Engineer: The target is a PilZ domain-containing protein from Planctomycetota, or possibly one domain of it: MTTHDETVHGTGFISSTLSISGGSPLDGSATLFQLDGERFGEMHSLVELAISDQALEGRTAAPLSAGAAVSLGFEAPGTPARHGEVVKCDPCGEGWRIGIRLADAA

The starting binder is a nanobody, numbered sequentially along its chain: QVQLVESGGGLVQAGGSLRLSCAASGIIFSDHYPAWYRQDPGKQRALVARIKSGAPPGYDDSVKGRFTISRDNAKNTVHLQMNSLKPEDTAVYYCNAFDADIFEQYWGQGTQVTVSS

Where does it sit?

Analyst: On strands carrying target T31, L32, F33, M43, S71, L72, G73 and H83, and loops carrying L35 and F40. The structures and binding verdicts here all come from computation, not experiment. Each variant is made from the best design so far, the incumbent, and compared with it.

Engineer: Binder F98, in CDR3, packs against target F33, M43 and S71. Does F98V strengthen predicted binding?

Analyst: No, predicted binding weakens sharply, and no reliable pose emerges. Valine is probably too short to replace the ring's packing.

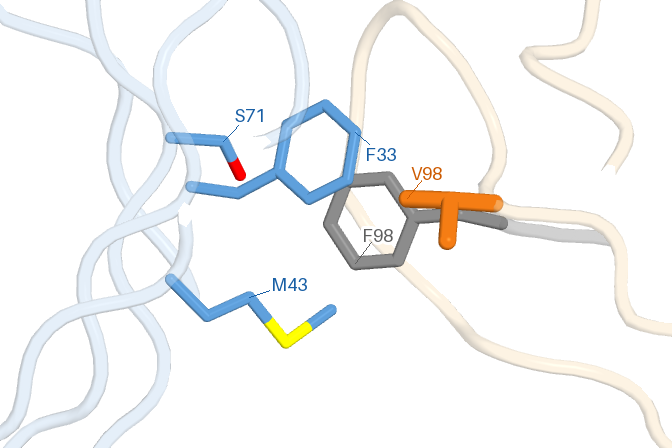
F98V laid onto the earlier pose near target F33, M43 and S71, with the old side chain gray, the new one orange and target residues blue. In every panel, a dashed line is a polar contact in that particular model; the text goes by what most predictions agree on, which may be fewer bonds.

Engineer: Binder Y33, in CDR1, rests on target L35 and F40. How is modelled binding affected by Y33H?

Analyst: Very negatively, in the prediction, with no trustworthy placement. Histidine's smaller, more polar ring may suit those hydrophobic neighbors poorly.

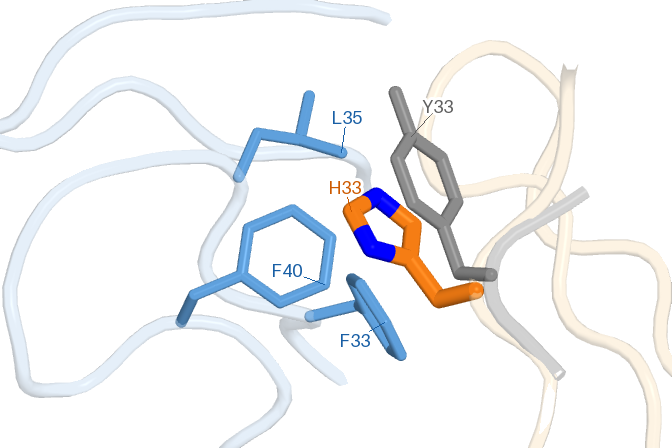
Y33H laid onto the earlier pose, with target F33, L35 and F40.

Engineer: Binder A55, in CDR2, has no steady target contact. Is A55I predicted to improve on the incumbent?

Analyst: Yes, greatly, and it becomes the incumbent. I55 reaches target F40, plausibly covering more of that hydrophobic ring. Other contacts change too: binder Y33 trades target F40 for F33, binder R50 leaves target F33 and gains a hydrogen bond to the F40 backbone, and binder D101 loses its hydrogen bond to target H83. The gain may therefore go beyond the new contact.

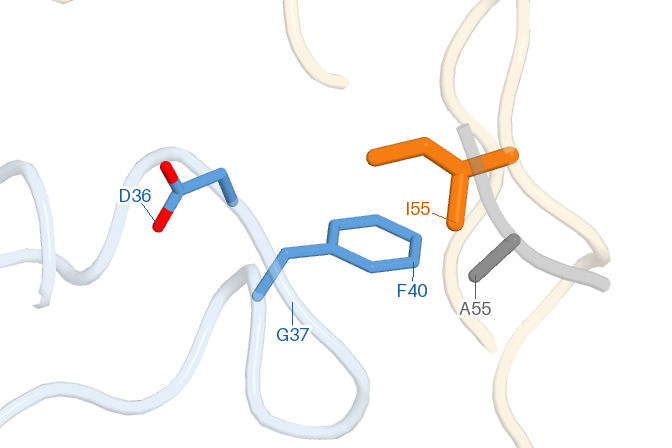
A55I with target D36, G37 and F40.

Engineer: Binder R50, in CDR2, now packs on target F40 and hydrogen-bonds to the E38 and F40 backbones. Is R50Q predicted to bind weaker or stronger?

Analyst: Much weaker, most likely; the model cannot place it confidently. Glutamine can donate hydrogen bonds, but presumably lacks the reach and positive charge that suit this loop.

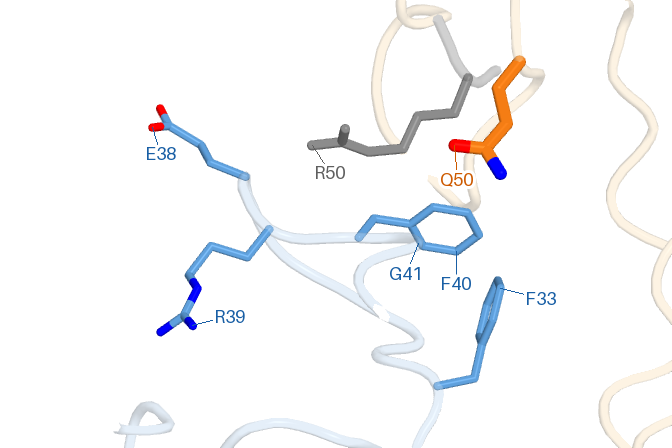
R50Q with target F33, E38, R39, F40 and G41.

Engineer: Binder P34, in CDR1, makes no consistent contact with the target. Quick check on P34V: gain, loss or wash?

Analyst: A predicted gain, so the incumbent now carries A55I+P34V. V34 makes no steady contact either, but neighboring Y33 regains target F40. Replacing proline restores a backbone NH and relaxes a constraint, which may help position Y33.

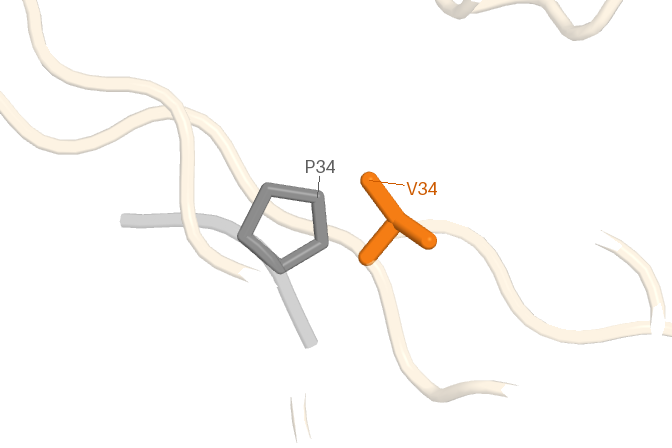
P34V, with no target residue close enough to be drawn.

Engineer: Binder F103, in CDR3, lies against target T31, L32, F33, M43, S71, L72 and G73. Is F103Y expected to bring stronger binding?

Analyst: No, modelled binding weakens drastically, without a dependable pose. Only a hydroxyl is added, which suggests a snug space with no room or partner for it.

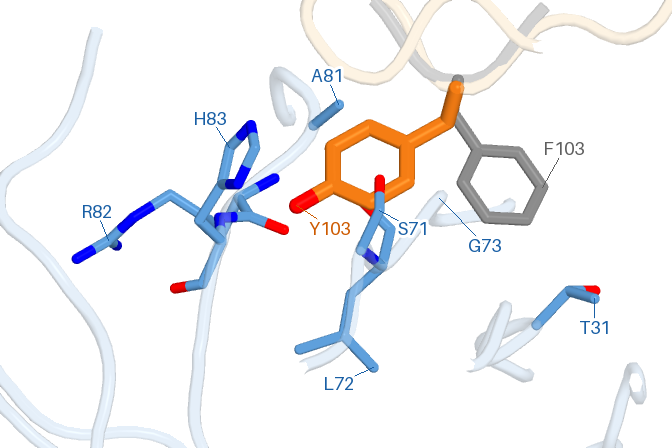
F103Y laid onto the earlier pose, with target T31, S71, L72, G73 and H83 among those drawn.

Engineer: How does F103L, on that same patch, affect computed binding?

Analyst: Very negatively, by prediction, and its placement is uncertain too. Leucine stays hydrophobic but probably cannot match a flat ring lying over the strands, where target G73 leaves the backbone exposed.

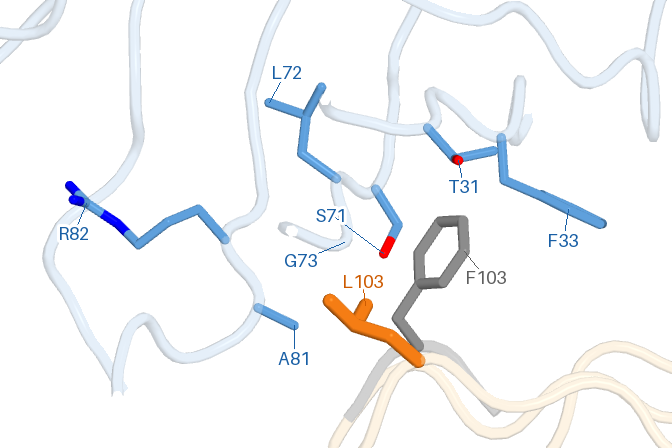
F103L laid onto the earlier pose, with target T31, F33, S71, L72 and G73 among those drawn.

Engineer: Binder A100, in CDR3, touches target L35, and its backbone hydrogen-bonds to target S71 and H83. Is A100Y predicted to be an improvement?

Analyst: No, a big step backward. Y100 keeps those contacts, but the pose shifts: binder Y33 loses target L35, and binder F98 loses target S71. The added bulk seems to displace the packing around it.

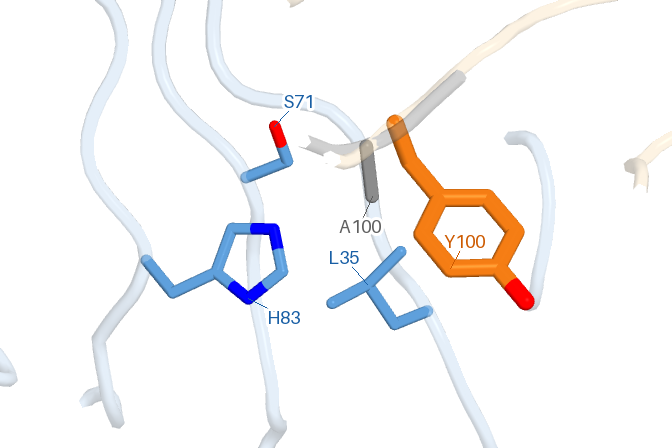
A100Y with target L35, S71 and H83.

Engineer: In the current incumbent, binder R50 just packs on target F40. Would R50D be expected to bind weaker or stronger?

Analyst: Far weaker, the model expects. D50 still touches F40, and binder A100 gains packing on target H83, so the contacts don't explain it. A negative charge may be unwelcome near target D36 and E38, though neutral glutamine's loss suggests that arginine's length or charge is itself useful.

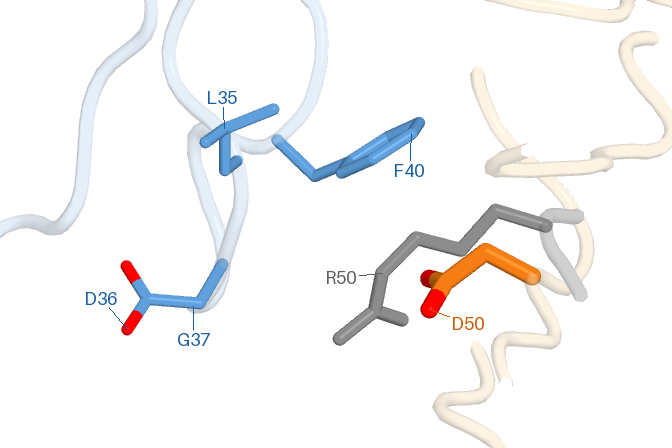
R50D with target L35, D36, G37 and F40.

Engineer: Binder F98 now packs against target F33, L35 and S71. F98M: gain, loss or wash?

Analyst: A large predicted loss, with no convincing pose. Methionine is longer than valine, so hydrophobic reach alone seems insufficient. A rigid ring beside target F33 may be what counts.

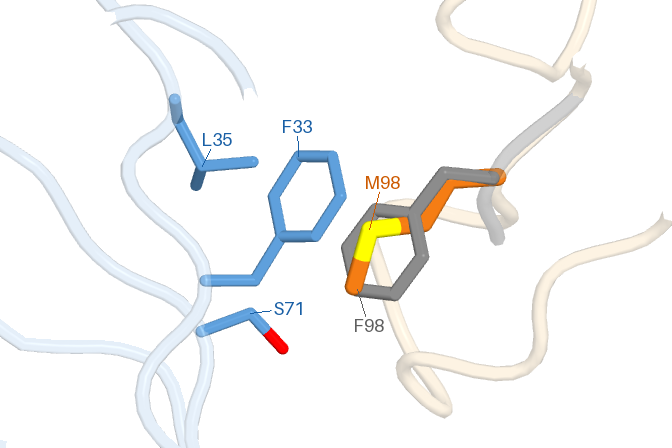
F98M laid onto the earlier pose, with target F33, L35 and S71.

Engineer: Back to binder F103, on the strands around target G73. Is F103W predicted to strengthen binding?

Analyst: No, computed binding drops steeply. W103 keeps target T31, M43, L72 and G73, adds A81, and hydrogen-bonds to the L72 backbone. But it gives up L32, F33 and S71, and binder F98 also loses S71. The larger ring apparently sits differently, and its new bond doesn't compensate.

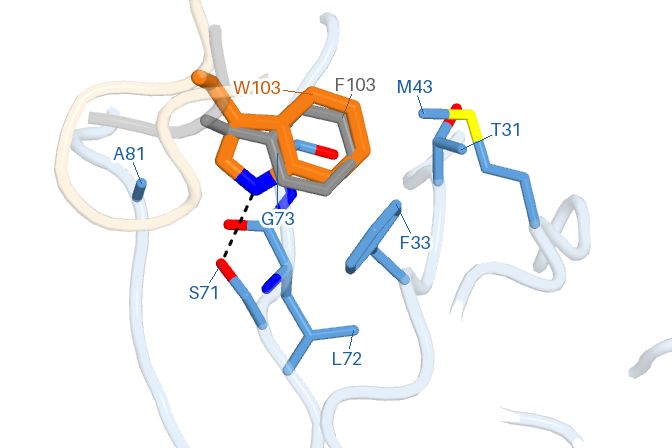
F103W with target T31, F33, M43, S71, L72, G73 and A81.

Engineer: Binder Y33 rests on target L35 and F40. What does Y33L do to modelled binding?

Analyst: It is predicted to hurt badly, and no clear pose forms. Hydrophobicity alone evidently isn't enough; leucine may lack the breadth to span both residues.

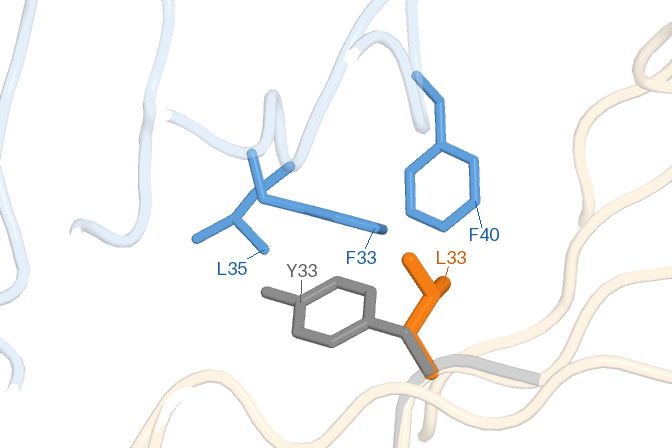
Y33L laid onto the earlier pose, with target F33, L35 and F40.

Engineer: Is F98Y, where the binder meets target F33, L35 and S71, predicted to beat the incumbent?

Analyst: No, it falls far behind. The binder adopts a different pose, with Y98 on target L35, D36 and A69. The original space probably cannot accommodate the hydroxyl, so even a close aromatic relative is no substitute.

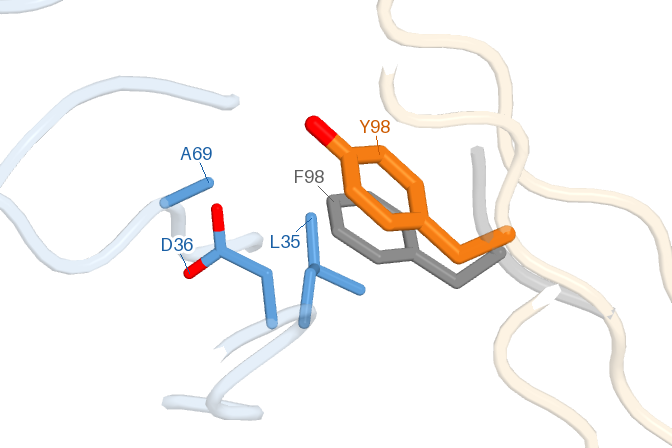
F98Y with target L35, D36 and A69, the old binder laid onto the new pose.

Engineer: Is Y33S, facing target L35 and F40, predicted to bind weaker or stronger?

Analyst: Much weaker, by prediction, with no settled pose. Serine keeps a hydroxyl but drops the ring, presumably leaving both target side chains uncovered.

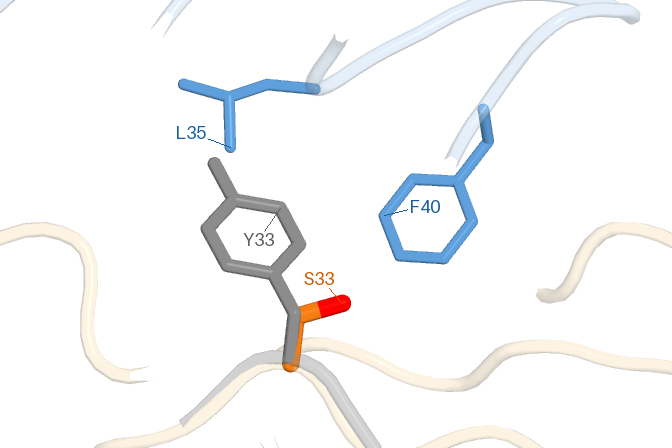
Y33S laid onto the earlier pose, with target L35 and F40.

Engineer: Binder G58, in CDR2, has no steady contact with the target. G58M: gain, loss or wash?

Analyst: A gain, in the model, and the incumbent becomes A55I+P34V+G58M. M58 packs against target G37 and F40. Its long, flexible side chain plausibly adds hydrophobic cover to that loop where glycine offers none.

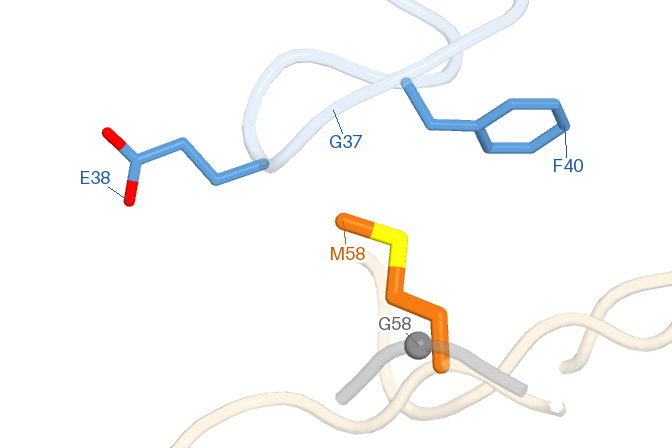
G58M with target G37, E38 and F40.

Engineer: Binder A35, in CDR1, only grazes target F40. Is A35V expected to bring stronger binding?

Analyst: No, predicted binding weakens greatly. V35 does pack on F40, so the contacts don't account for the loss. A branched side chain may crowd this spot or disturb its binder neighbors.

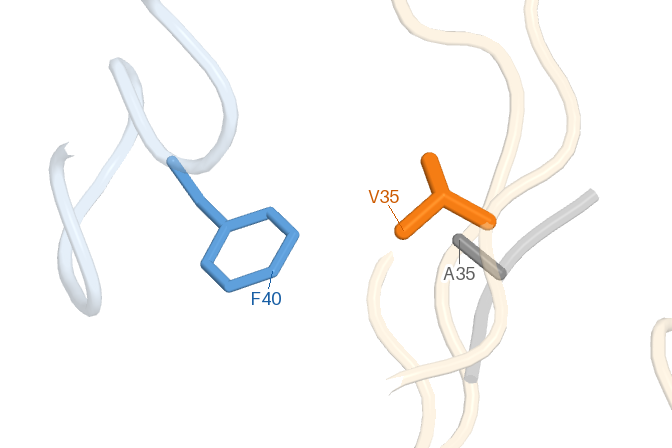
A35V with target F40.

Engineer: How is predicted binding affected by Y33D, at the binder's contact with target L35 and F40?

Analyst: Very negatively, as modelled, with no credible pose. Aspartate would put a charge against hydrophobic side chains. Like histidine, leucine and serine, it lacks tyrosine's broad ring, which is the likely common thread.

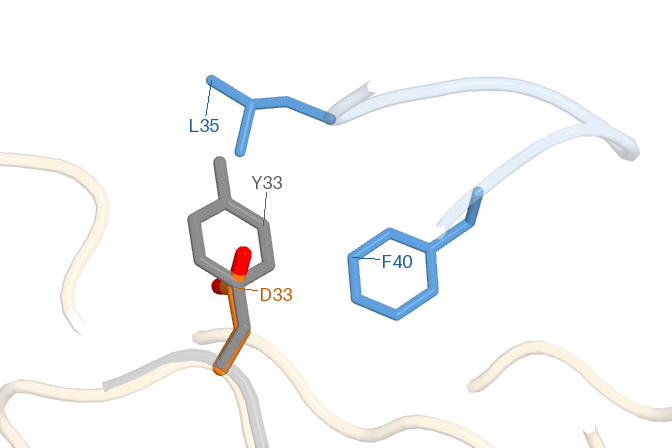
Y33D laid onto the earlier pose, with target L35 and F40.

Engineer: Which design comes out best overall?

Analyst: P34V+A55I+G58M, which has a confidently modelled interface and is predicted to bind far better than the start. Its sequence is: QVQLVESGGGLVQAGGSLRLSCAASGIIFSDHYVAWYRQDPGKQRALVARIKSGIPPMYDDSVKGRFTISRDNAKNTVHLQMNSLKPEDTAVYYCNAFDADIFEQYWGQGTQVTVSS

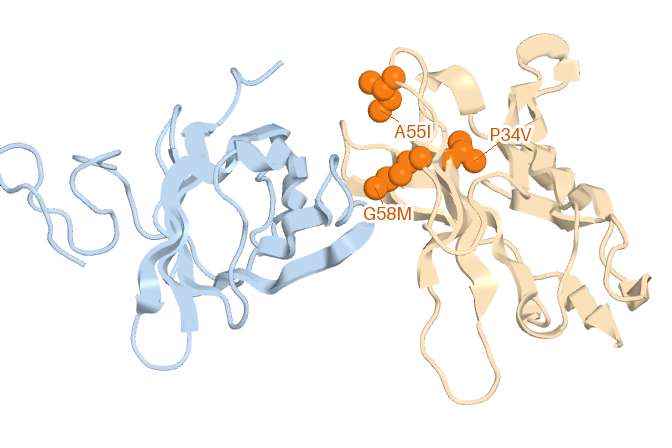
The final complex, target pale blue and binder pale orange, with the side chains that differ from the start as orange spheres.

Engineer: What does this target want from a binder?

Analyst: The predictions favor two well-fitted hydrophobic contact areas. On the strands, they favor phenylalanine at binder 103, spanning target T31 to F33, M43 and S71 to G73, and at binder 98, against target F33, L35 and S71. Small A100 sits alongside, its backbone hydrogen-bonding to target S71 and H83, and binder D101 again bonds to H83.

On the loop, they favor surrounding target F40 with binder Y33, framework L47, the long, positive R50 and the flexible M58, with Y33 also covering target L35. Valine at binder 34 and isoleucine at 55 are favored as well, though neither has a steady contact in the final model, so their help may be indirect.

They disfavor making either phenylalanine aliphatic or adding a hydroxyl to it, enlarging 103, shrinking Y33, putting a shorter neutral or acidic residue at 50, and adding bulk at binder 35 or 100. Every predicted gain comes from a position with no steady target contact beforehand, so the predictions favor keeping the existing anchors and building around them.